# Mutations in an antibody Fv modelled against glutathione S-transferase AN1595

The target was the C-terminal domain of glutathione S-transferase AN1595 from Emericella nidulans.

Target sequence: SSLDFVQIIRWISFTNTDVVTRMASWVRPLIGYTPYSKEEVLKAQQQTTQAIGVFEDSLRDRKYLVGDRLTLADIMCVSLVSFGFAQIFDKEWREAFPYFSGWYMMVMHLPIMKAVVEEVPFVEEGLPNAPP

Starting Fv: VH: QVQLQESGAEVMKPGASVKISCKATGYSLANYWVEWMKQRPGGGLEYIGEILAKNGETYYNEKFKGKATFTADTSSNTAYMQLSSLTSEDSAVYYCAREKLVPNYWGQGTTLTVSS VL: DIELTQSPATLSVTPGDSVSLSCRASQSIERSLHWYQQKSHEPPRLLIKYAKIRQSGIPSRFSGSGSGTDFTLSINSVETEDFGMYFCGQYVSLITTFGGGTKLEIK

The two are predicted to dock like this:
Amino acid sequence: SSLDFVQIIRWISFTNTDVVTRMASWVRPLIGYTPYSKEEVLKAQQQTTQAIGVFEDSLRDRKYLVGDRLTLADIMCVSLVSFGFAQIFDKEWREAFPYFSGWYMMVMHLPIMKAVVEEVPFVEEGLPNAPP
Amino acid sequence: QVQLQESGAEVMKPGASVKISCKATGYSLANYWVEWMKQRPGGGLEYIGEILAKNGETYYNEKFKGKATFTADTSSNTAYMQLSSLTSEDSAVYYCAREKLVPNYWGQGTTLTVSS
Amino acid sequence: DIELTQSPATLSVTPGDSVSLSCRASQSIERSLHWYQQKSHEPPRLLIKYAKIRQSGIPSRFSGSGSGTDFTLSINSVETEDFGMYFCGQYVSLITTFGGGTKLEIK
């Protein structure tokens, strides 16, 4: 529907602008691409965690981001956040976000995604909040 | 599995110094900030400061500069807080806590009594 | 510094009651408000982080809500092990601050 299309665009835009940017601000100082500052990494962690909370709230009562079926929102958003699951969304972090993490694994393991993804990122221990 | 074990209760005289330890098990202290908090009887929690054992980087609440000094030893997986020039105002329970996003695991507390 | 004001100072309830504890920040901290439980003679235990997110192992009867300056911890059907102190804390900057606490006690 037209409402579904609007929601798909909103999810993709939100993820690309609010989540990806914050994940990058979290990771870059930890791998030496920008100077390390505990305060700046802490801010990025808090902002990322708050943004992922939007996913967690929405996915508590639903399988997919929009409606009751796979849409471009799921495909695009799961791809955008996979960087986080490779680097910083580690086991302890994921325990606080079971619906988001469950959605990520479910979508990444669908046949359409398996055709293009060899290994699904799912880090055990993420980058520590410490200089490189 | 993650645990922080603090040193035992201390009874001290005014003017003395004390060193409280915080031993981590179940994780490596090197990569996590350790926060220190003060709690007076019947009172709330007060942030003292924090240390990163990997490089010795510290932050202190201005109120506690000159009172508290943090060190850490990655080989023993232990953080330390030294309190100097003790007064009755320093009588409290002192906690260490591991920070992962927020303080999420806390030591059992060290009771300090300063008799004047 | 950000001040956190908790109310009420004391809640007297019977096991089975449902309760709400309030924490108000002196300026907006978005969702960066965390809740701790402290039982008698025990260290604080993290219950809720980022206003709404339960820490692993915390029973579902605990829930958090709010954003900005006004936050609530709710306990549905209080159990005898829930009595004790509850603190809110914020970590928006390096200087951590805590509320004065709410004592949950048996009526």

The site comprised helical surfaces around target Lys38, Gln46 and Glu92, and a proline-rich loop from Pro128 onward. Binder residues are marked HC (heavy chain) or LC (light chain) and numbered sequentially along each chain. All structures and binding changes were computed from predicted interfaces, not measured. Each round mutated the template, the best design up to that point.

## Round 1

HC Lys100 to Glu was paired with HC Leu101 to Asn, both in CDR-H3. The lysine formed salt bridges with target Asp90 and Glu92, and the leucine rested on target Trp26 and Gln45. In the model, the pair appeared to impair binding severely and was dropped. Asn101 hydrogen-bonded to target Gln45, but Glu100 lay near Glu92, which lost its bridge to HC Arg98. Charge repulsion and lost hydrophobic contact were both plausible causes.

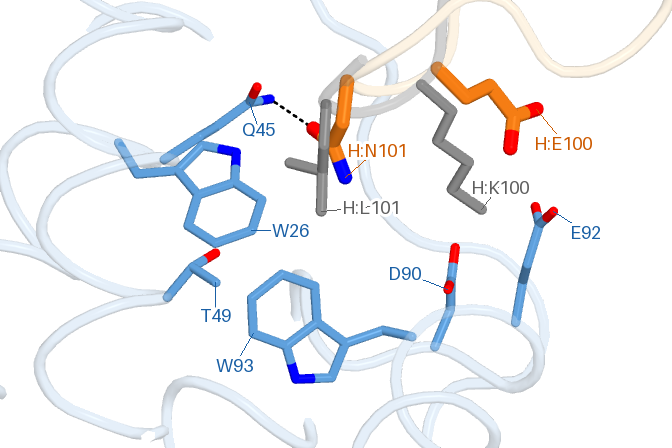
HC Lys100 to Glu and Leu101 to Asn near target Trp26, Gln45, Asp90 and Glu92, with old side chains gray, new ones orange and target residues blue. Only one of the repeated predictions is pictured each time, with dashes for its possible hydrogen bonds; only those that persist from model to model count as bonds in the text.

## Round 2

HC Leu52 to Lys (CDR-H2) accompanied LC Val92 to Tyr (CDR-L3). The leucine lay against target Ala130, while the valine grazed target Gln46. The sequence containing both was predicted to bind far more loosely and was discarded. It could not be placed reliably on the target, so no contacts explained the loss.

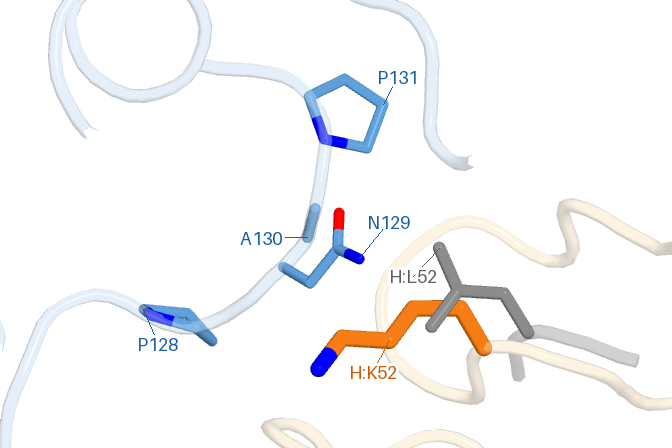
HC Leu52 to Lys beside target Pro128, Asn129, Ala130 and Pro131.

## Round 3

LC Lys52 to Arg and LC Arg54 to Trp altered CDR-L2, where the lysine paired with target Asp57 and the arginine skimmed target Ala96. Relative to the template, which was kept, predicted affinity stayed near baseline. Arg52 preserved the salt bridge and Trp54 only brushed target Arg60 and Ala96, suggesting that either positive side chain served at 52.

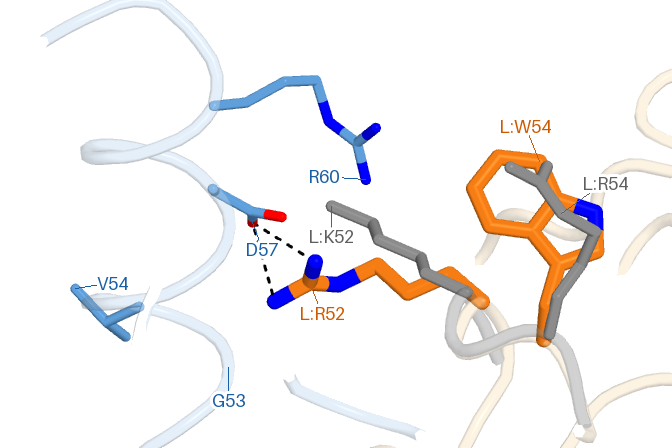
LC Lys52 to Arg and Arg54 to Trp near target Asp57 and Arg60.

## Round 4

LC Arg54 to Lys was combined with LC Ser93 to Thr (CDR-L3). The original residues made marginal contact with target Ala96 and Glu39, respectively. The mutations appeared to have little effect on modelled binding and were not retained. Lys54 had no persistent partner and Thr93 grazed target Leu42, so both positions seemed peripheral.

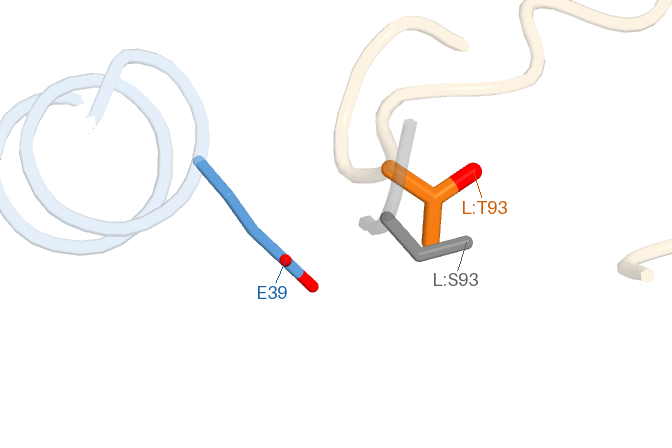
LC Ser93 to Thr near target Glu39.

## Round 5

HC Leu52 to His was tested with LC Ser56 to His (CDR-L2), replacing residues that touched target Ala130 and Glu95, respectively. This sequence was computed to bind much more loosely, and the template stood. No dependable binding geometry emerged. As in round 2, a more polar residue at HC 52 may have suited the nonpolar alanine poorly, but neither round isolated it.

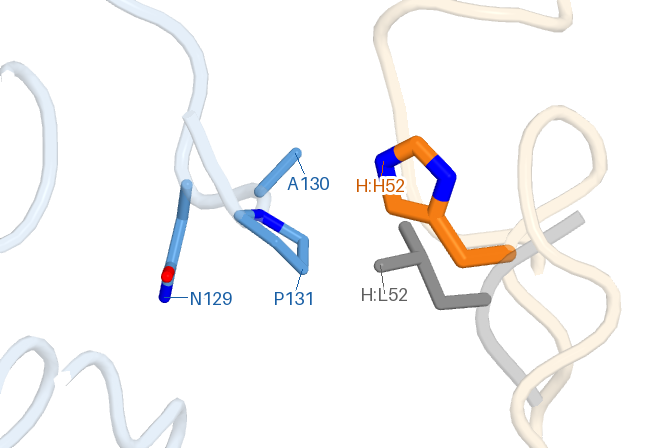
HC Leu52 to His beside target Asn129, Ala130 and Pro131.

## Round 6

LC Ile53 to Thr (CDR-L2) was paired with LC Leu94 to Ile (CDR-L3). The isoleucine contacted target Ala96 and Phe97, and the leucine target Glu39. With the template as baseline, the pair raised predicted affinity, and both were carried forward. Thr53 still touched target Ala96 and hydrogen-bonded to its backbone, while Ile94 met target Lys38, Glu39 and Leu42. Either the new hydroxyl or the broader packing may have outweighed the loss of the bridge between LC Lys52 and target Asp57.

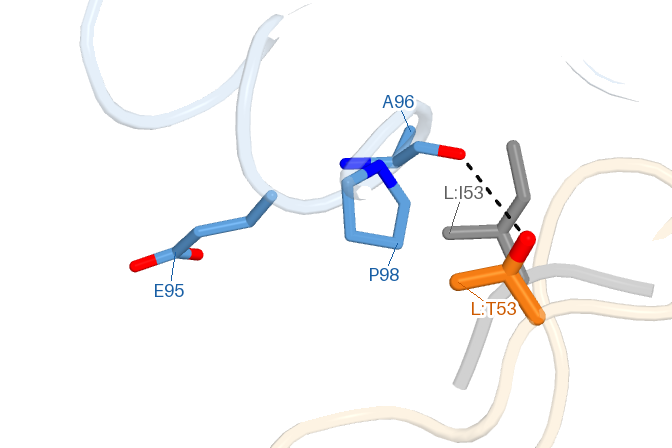
LC Ile53 to Thr near target Glu95, Ala96 and Pro98, with the old binder superposed on the new pose.

## Round 7

HC Leu52 to Ile and HC Lys54 to Trp altered CDR-H2. The leucine now touched target Ala130 and Pro131, and the lysine hydrogen-bonded to the Pro131 backbone. The pair appeared to impair modelled binding and was dropped. Ile52 kept the same partners, while Trp54 lay on target Pro131 and bonded to the Pro132 backbone instead. These contacts offered no clear explanation.

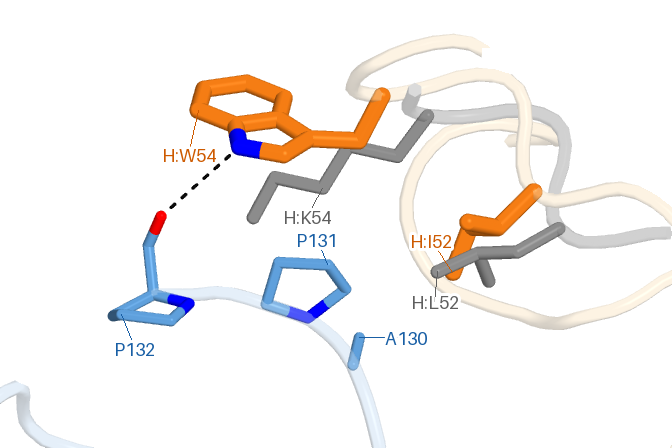
HC Leu52 to Ile and Lys54 to Trp beside target Ala130, Pro131 and Pro132.

## Round 8

HC Asn31 to Asp (CDR-H1) accompanied HC Glu57 to Lys (CDR-H2). The asparagine rested on target Pro128, and the glutamate brushed target Tyr36. The resulting sequence was predicted to bind more loosely and was set aside. Asp31 still touched the proline, and Lys57 found no stable partner. Burying a new charge against proline may have been costly, although the mutations were not separated.

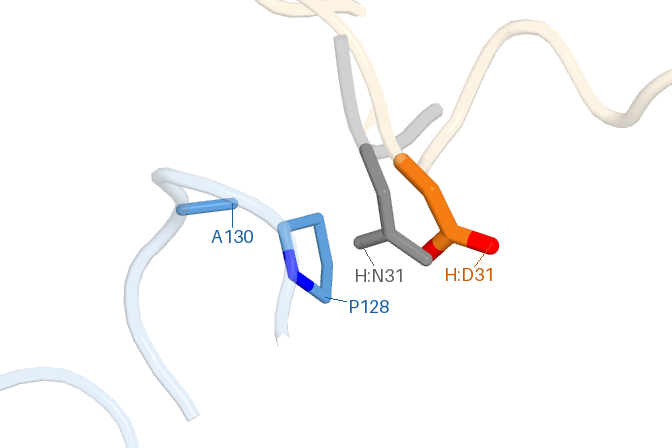
HC Asn31 to Asp near target Pro128 and Ala130.

## Round 9

HC Tyr32 to Phe (CDR-H1) was combined with HC Arg98 to His (CDR-H3). The tyrosine hydrogen-bonded to target Glu125, and the arginine paired with target Glu92. Computed affinity remained about that of the template, which was kept. Phe32 only skimmed target Pro128 and His98 made no lasting contact, suggesting that both polar interactions were dispensable here.

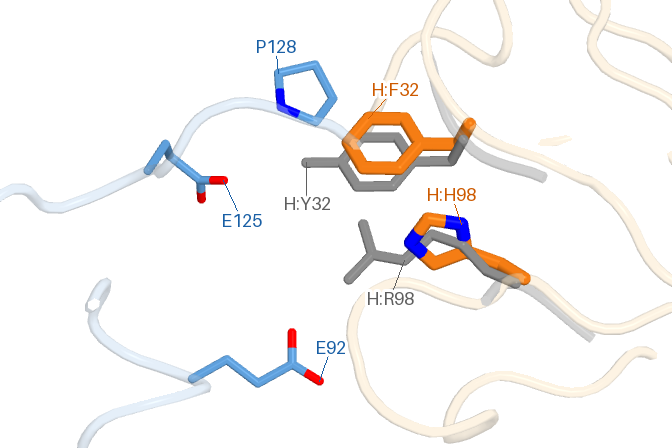
HC Tyr32 to Phe and Arg98 to His near target Glu92, Glu125 and Pro128.

## Round 10

LC Arg31 to Asp (CDR-L1) was paired with the reversion LC Ile94 to Leu. The arginine lay on target Gly53 and bridged to Asp57, while the isoleucine touched target Lys38, Glu39 and Leu42. The mutations appeared to impair predicted binding sharply and were discarded. Asp31 merely grazed target Gln50, and Leu94 lost steady contact. Reversing the charge near an acidic patch probably hurt, but the lost packing could also have contributed.

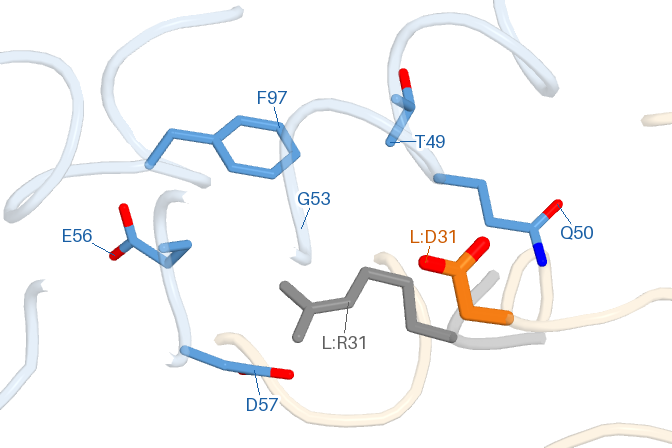
LC Arg31 to Asp near target Gln50, Gly53, Glu56 and Asp57.

## Round 11

HC Tyr32 to Met was tested with LC Glu30 to Gln (CDR-L1). The tyrosine bonded to target Glu125, and the glutamate rested on target Gln50. This sequence was predicted to bind about as tightly as the template and was not adopted. Met32 had no consistent partner, Gln30 kept its contact, and LC Lys52 regained target Asp57. The charge at LC 30 seemed unnecessary.

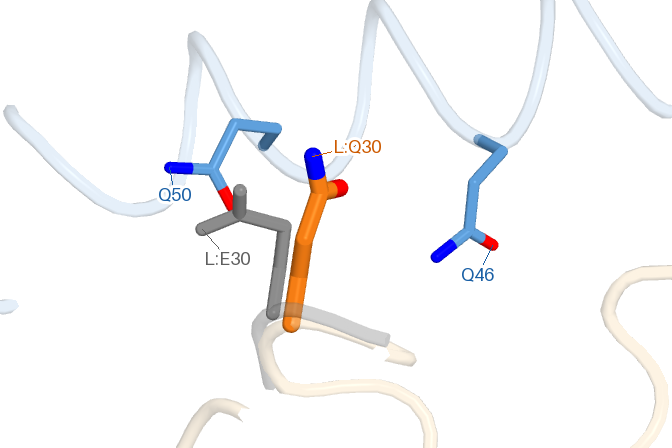
LC Glu30 to Gln beside target Gln46 and Gln50.

## Round 12

HC Tyr32 to Gln accompanied HC Leu101 to Phe. The tyrosine bonded to target Glu125, and the leucine now contacted target Trp26, Gln45 and Trp93. Against the template, the pair raised modelled affinity and was carried forward. Phe101 kept those partners, Gln32 brushed target Pro128, and LC Lys52 again bridged to target Asp57. An aromatic ring plausibly fitted the tryptophans better, although Gln32 may have shared the credit.

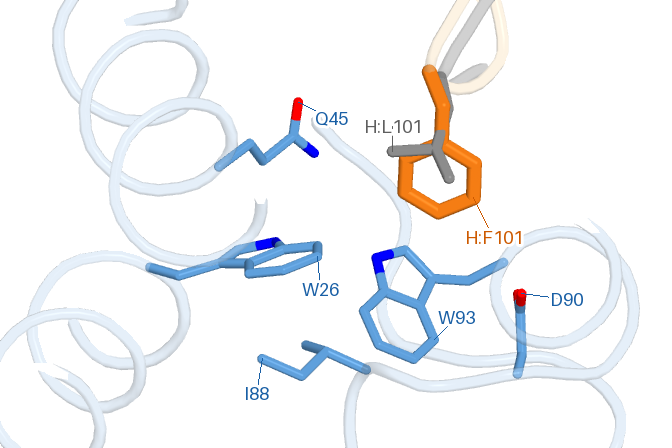
HC Leu101 to Phe among target Trp26, Gln45, Ile88 and Trp93.

## Round 13

HC Glu99 to Thr, in CDR-H3, replaced a residue that formed a salt bridge with target Lys38. The mutation appeared to improve predicted binding and entered the template. Thr99 had no steady target contact, and HC Lys100 lost its bridge to target Glu92. However, HC Phe101 gained contact with Glu92, and LC Tyr91 hydrogen-bonded to target Lys38 and touched Leu42. Since HC Glu50 also paired with Lys38, the smaller, neutral residue may have removed a redundant charge and let its neighbours settle closer.

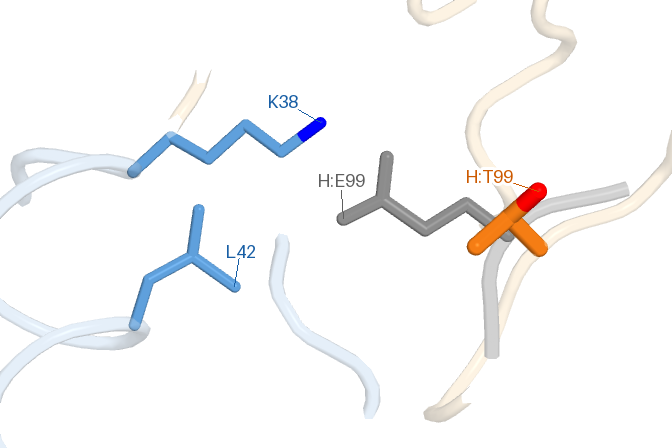
HC Glu99 to Thr near target Lys38 and Leu42.

## Round 14

HC Asn31 to Val was combined with HC Phe101 to Ile. The asparagine touched target Pro128, and the phenylalanine target Trp26, Gln45, Glu92 and Trp93. The sequence containing both was expected to bind more loosely and was dropped. Val31 stayed on the proline, but Ile101 lost target Trp26 and Gln45. The smaller side chain probably underfilled the site, though Val31 could not be excluded as a cause.

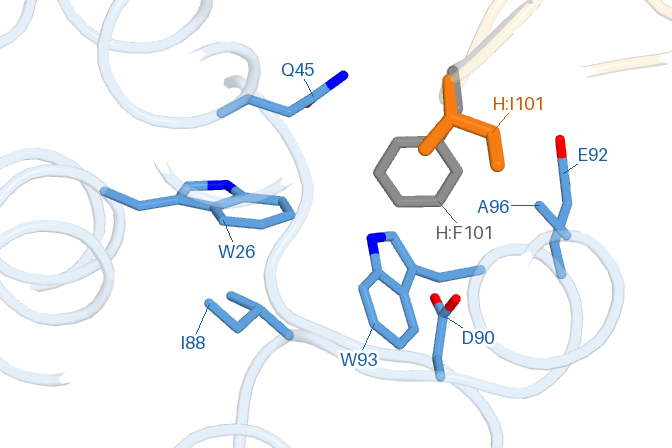
HC Phe101 to Ile among target Trp26, Gln45, Glu92 and Trp93.

## Round 15

HC Trp33 to Tyr (CDR-H1) was paired with LC Tyr91 to Asn (CDR-L3). The tryptophan lay on target Lys38 and bonded to the Asn129 backbone; the tyrosine bonded to Lys38 and touched target Leu42. Predicted affinity stayed close to that of the template, which was kept. Tyr33 retained only Lys38, and Asn91 made no persistent contact. Why these losses were tolerated was unclear.

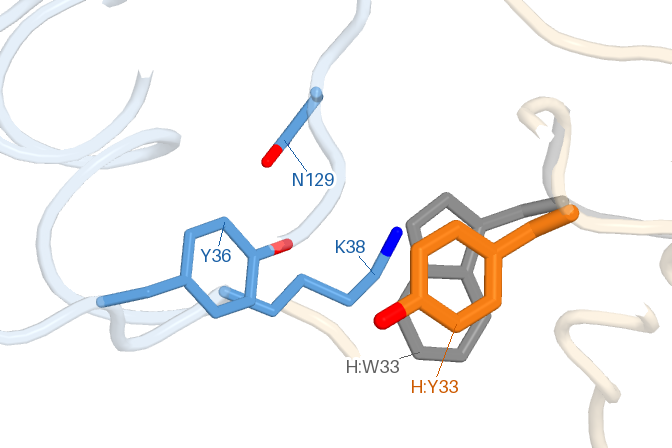
HC Trp33 to Tyr near target Tyr36, Lys38 and Asn129.

## Round 16

HC Gln32 to Met replaced a residue that only skimmed target Pro128. The mutation appeared to impair computed binding severely and was discarded. Met32 had no stable partner, HC Lys100 lost contact with target Glu92 and Glu125, and HC Phe101 left Glu92 for target Val41, Leu42 and Asn129. Because methionine was tolerated in round 11, the effect probably depended on the altered CDR-H3, which Gln32 may have helped position.

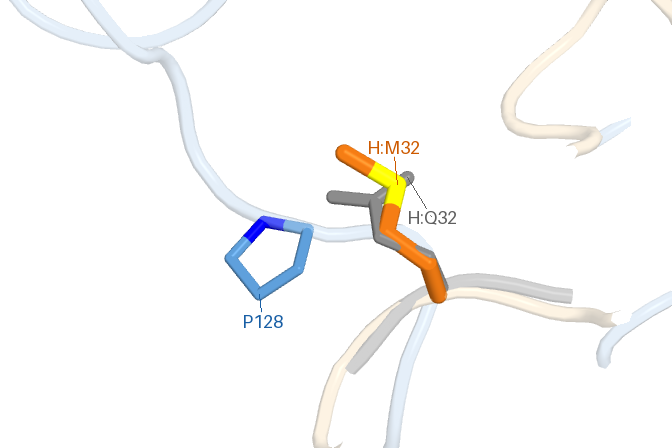
HC Gln32 to Met near target Pro128.

## Final design and preferences of the site

The best design came from round 13 and carried HC Tyr32 to Gln, Glu99 to Thr and Leu101 to Phe, with LC Ile53 to Thr and Leu94 to Ile. It was predicted to bind far more tightly than the starting Fv, with a confidently modelled interface.

Final Fv: VH: QVQLQESGAEVMKPGASVKISCKATGYSLANQWVEWMKQRPGGGLEYIGEILAKNGETYYNEKFKGKATFTADTSSNTAYMQLSSLTSEDSAVYYCARTKFVPNYWGQGTTLTVSS VL: DIELTQSPATLSVTPGDSVSLSCRASQSIERSLHWYQQKSHEPPRLLIKYAKTRQSGIPSRFSGSGSGTDFTLSINSVETEDFGMYFCGQYVSIITTFGGGTKLEIK

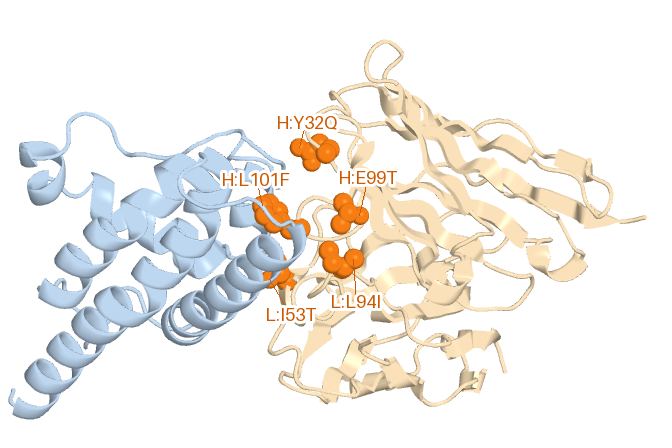
The final complex, with the target pale blue, the binder pale orange and side chains differing from the start as orange spheres.

The predictions favored an aromatic ring at HC 101 against target Trp26 and Trp93, and positive side chains facing the acidic patches: HC Lys100 at target Asp90 and Glu125, and LC Arg31 at Asp57. They also favored LC Thr53 bonding to the target Ala96 backbone, LC Ile94 against target Lys38 and Glu39, and HC Leu52 and Lys54 along the proline-rich loop. Around target Lys38, they preferred neutral threonine to glutamate at HC 99, with HC Glu50 supplying the countercharge.

Designs fared worse with acidic residues at HC 100 or LC 31, asparagine or isoleucine at HC 101, or any tested replacement of HC Asn31 or Leu52. That evidence came from paired mutations, so the individual assignments remained inferences. Methionine at HC 32 was disfavored on its own, alongside the final CDR-H3.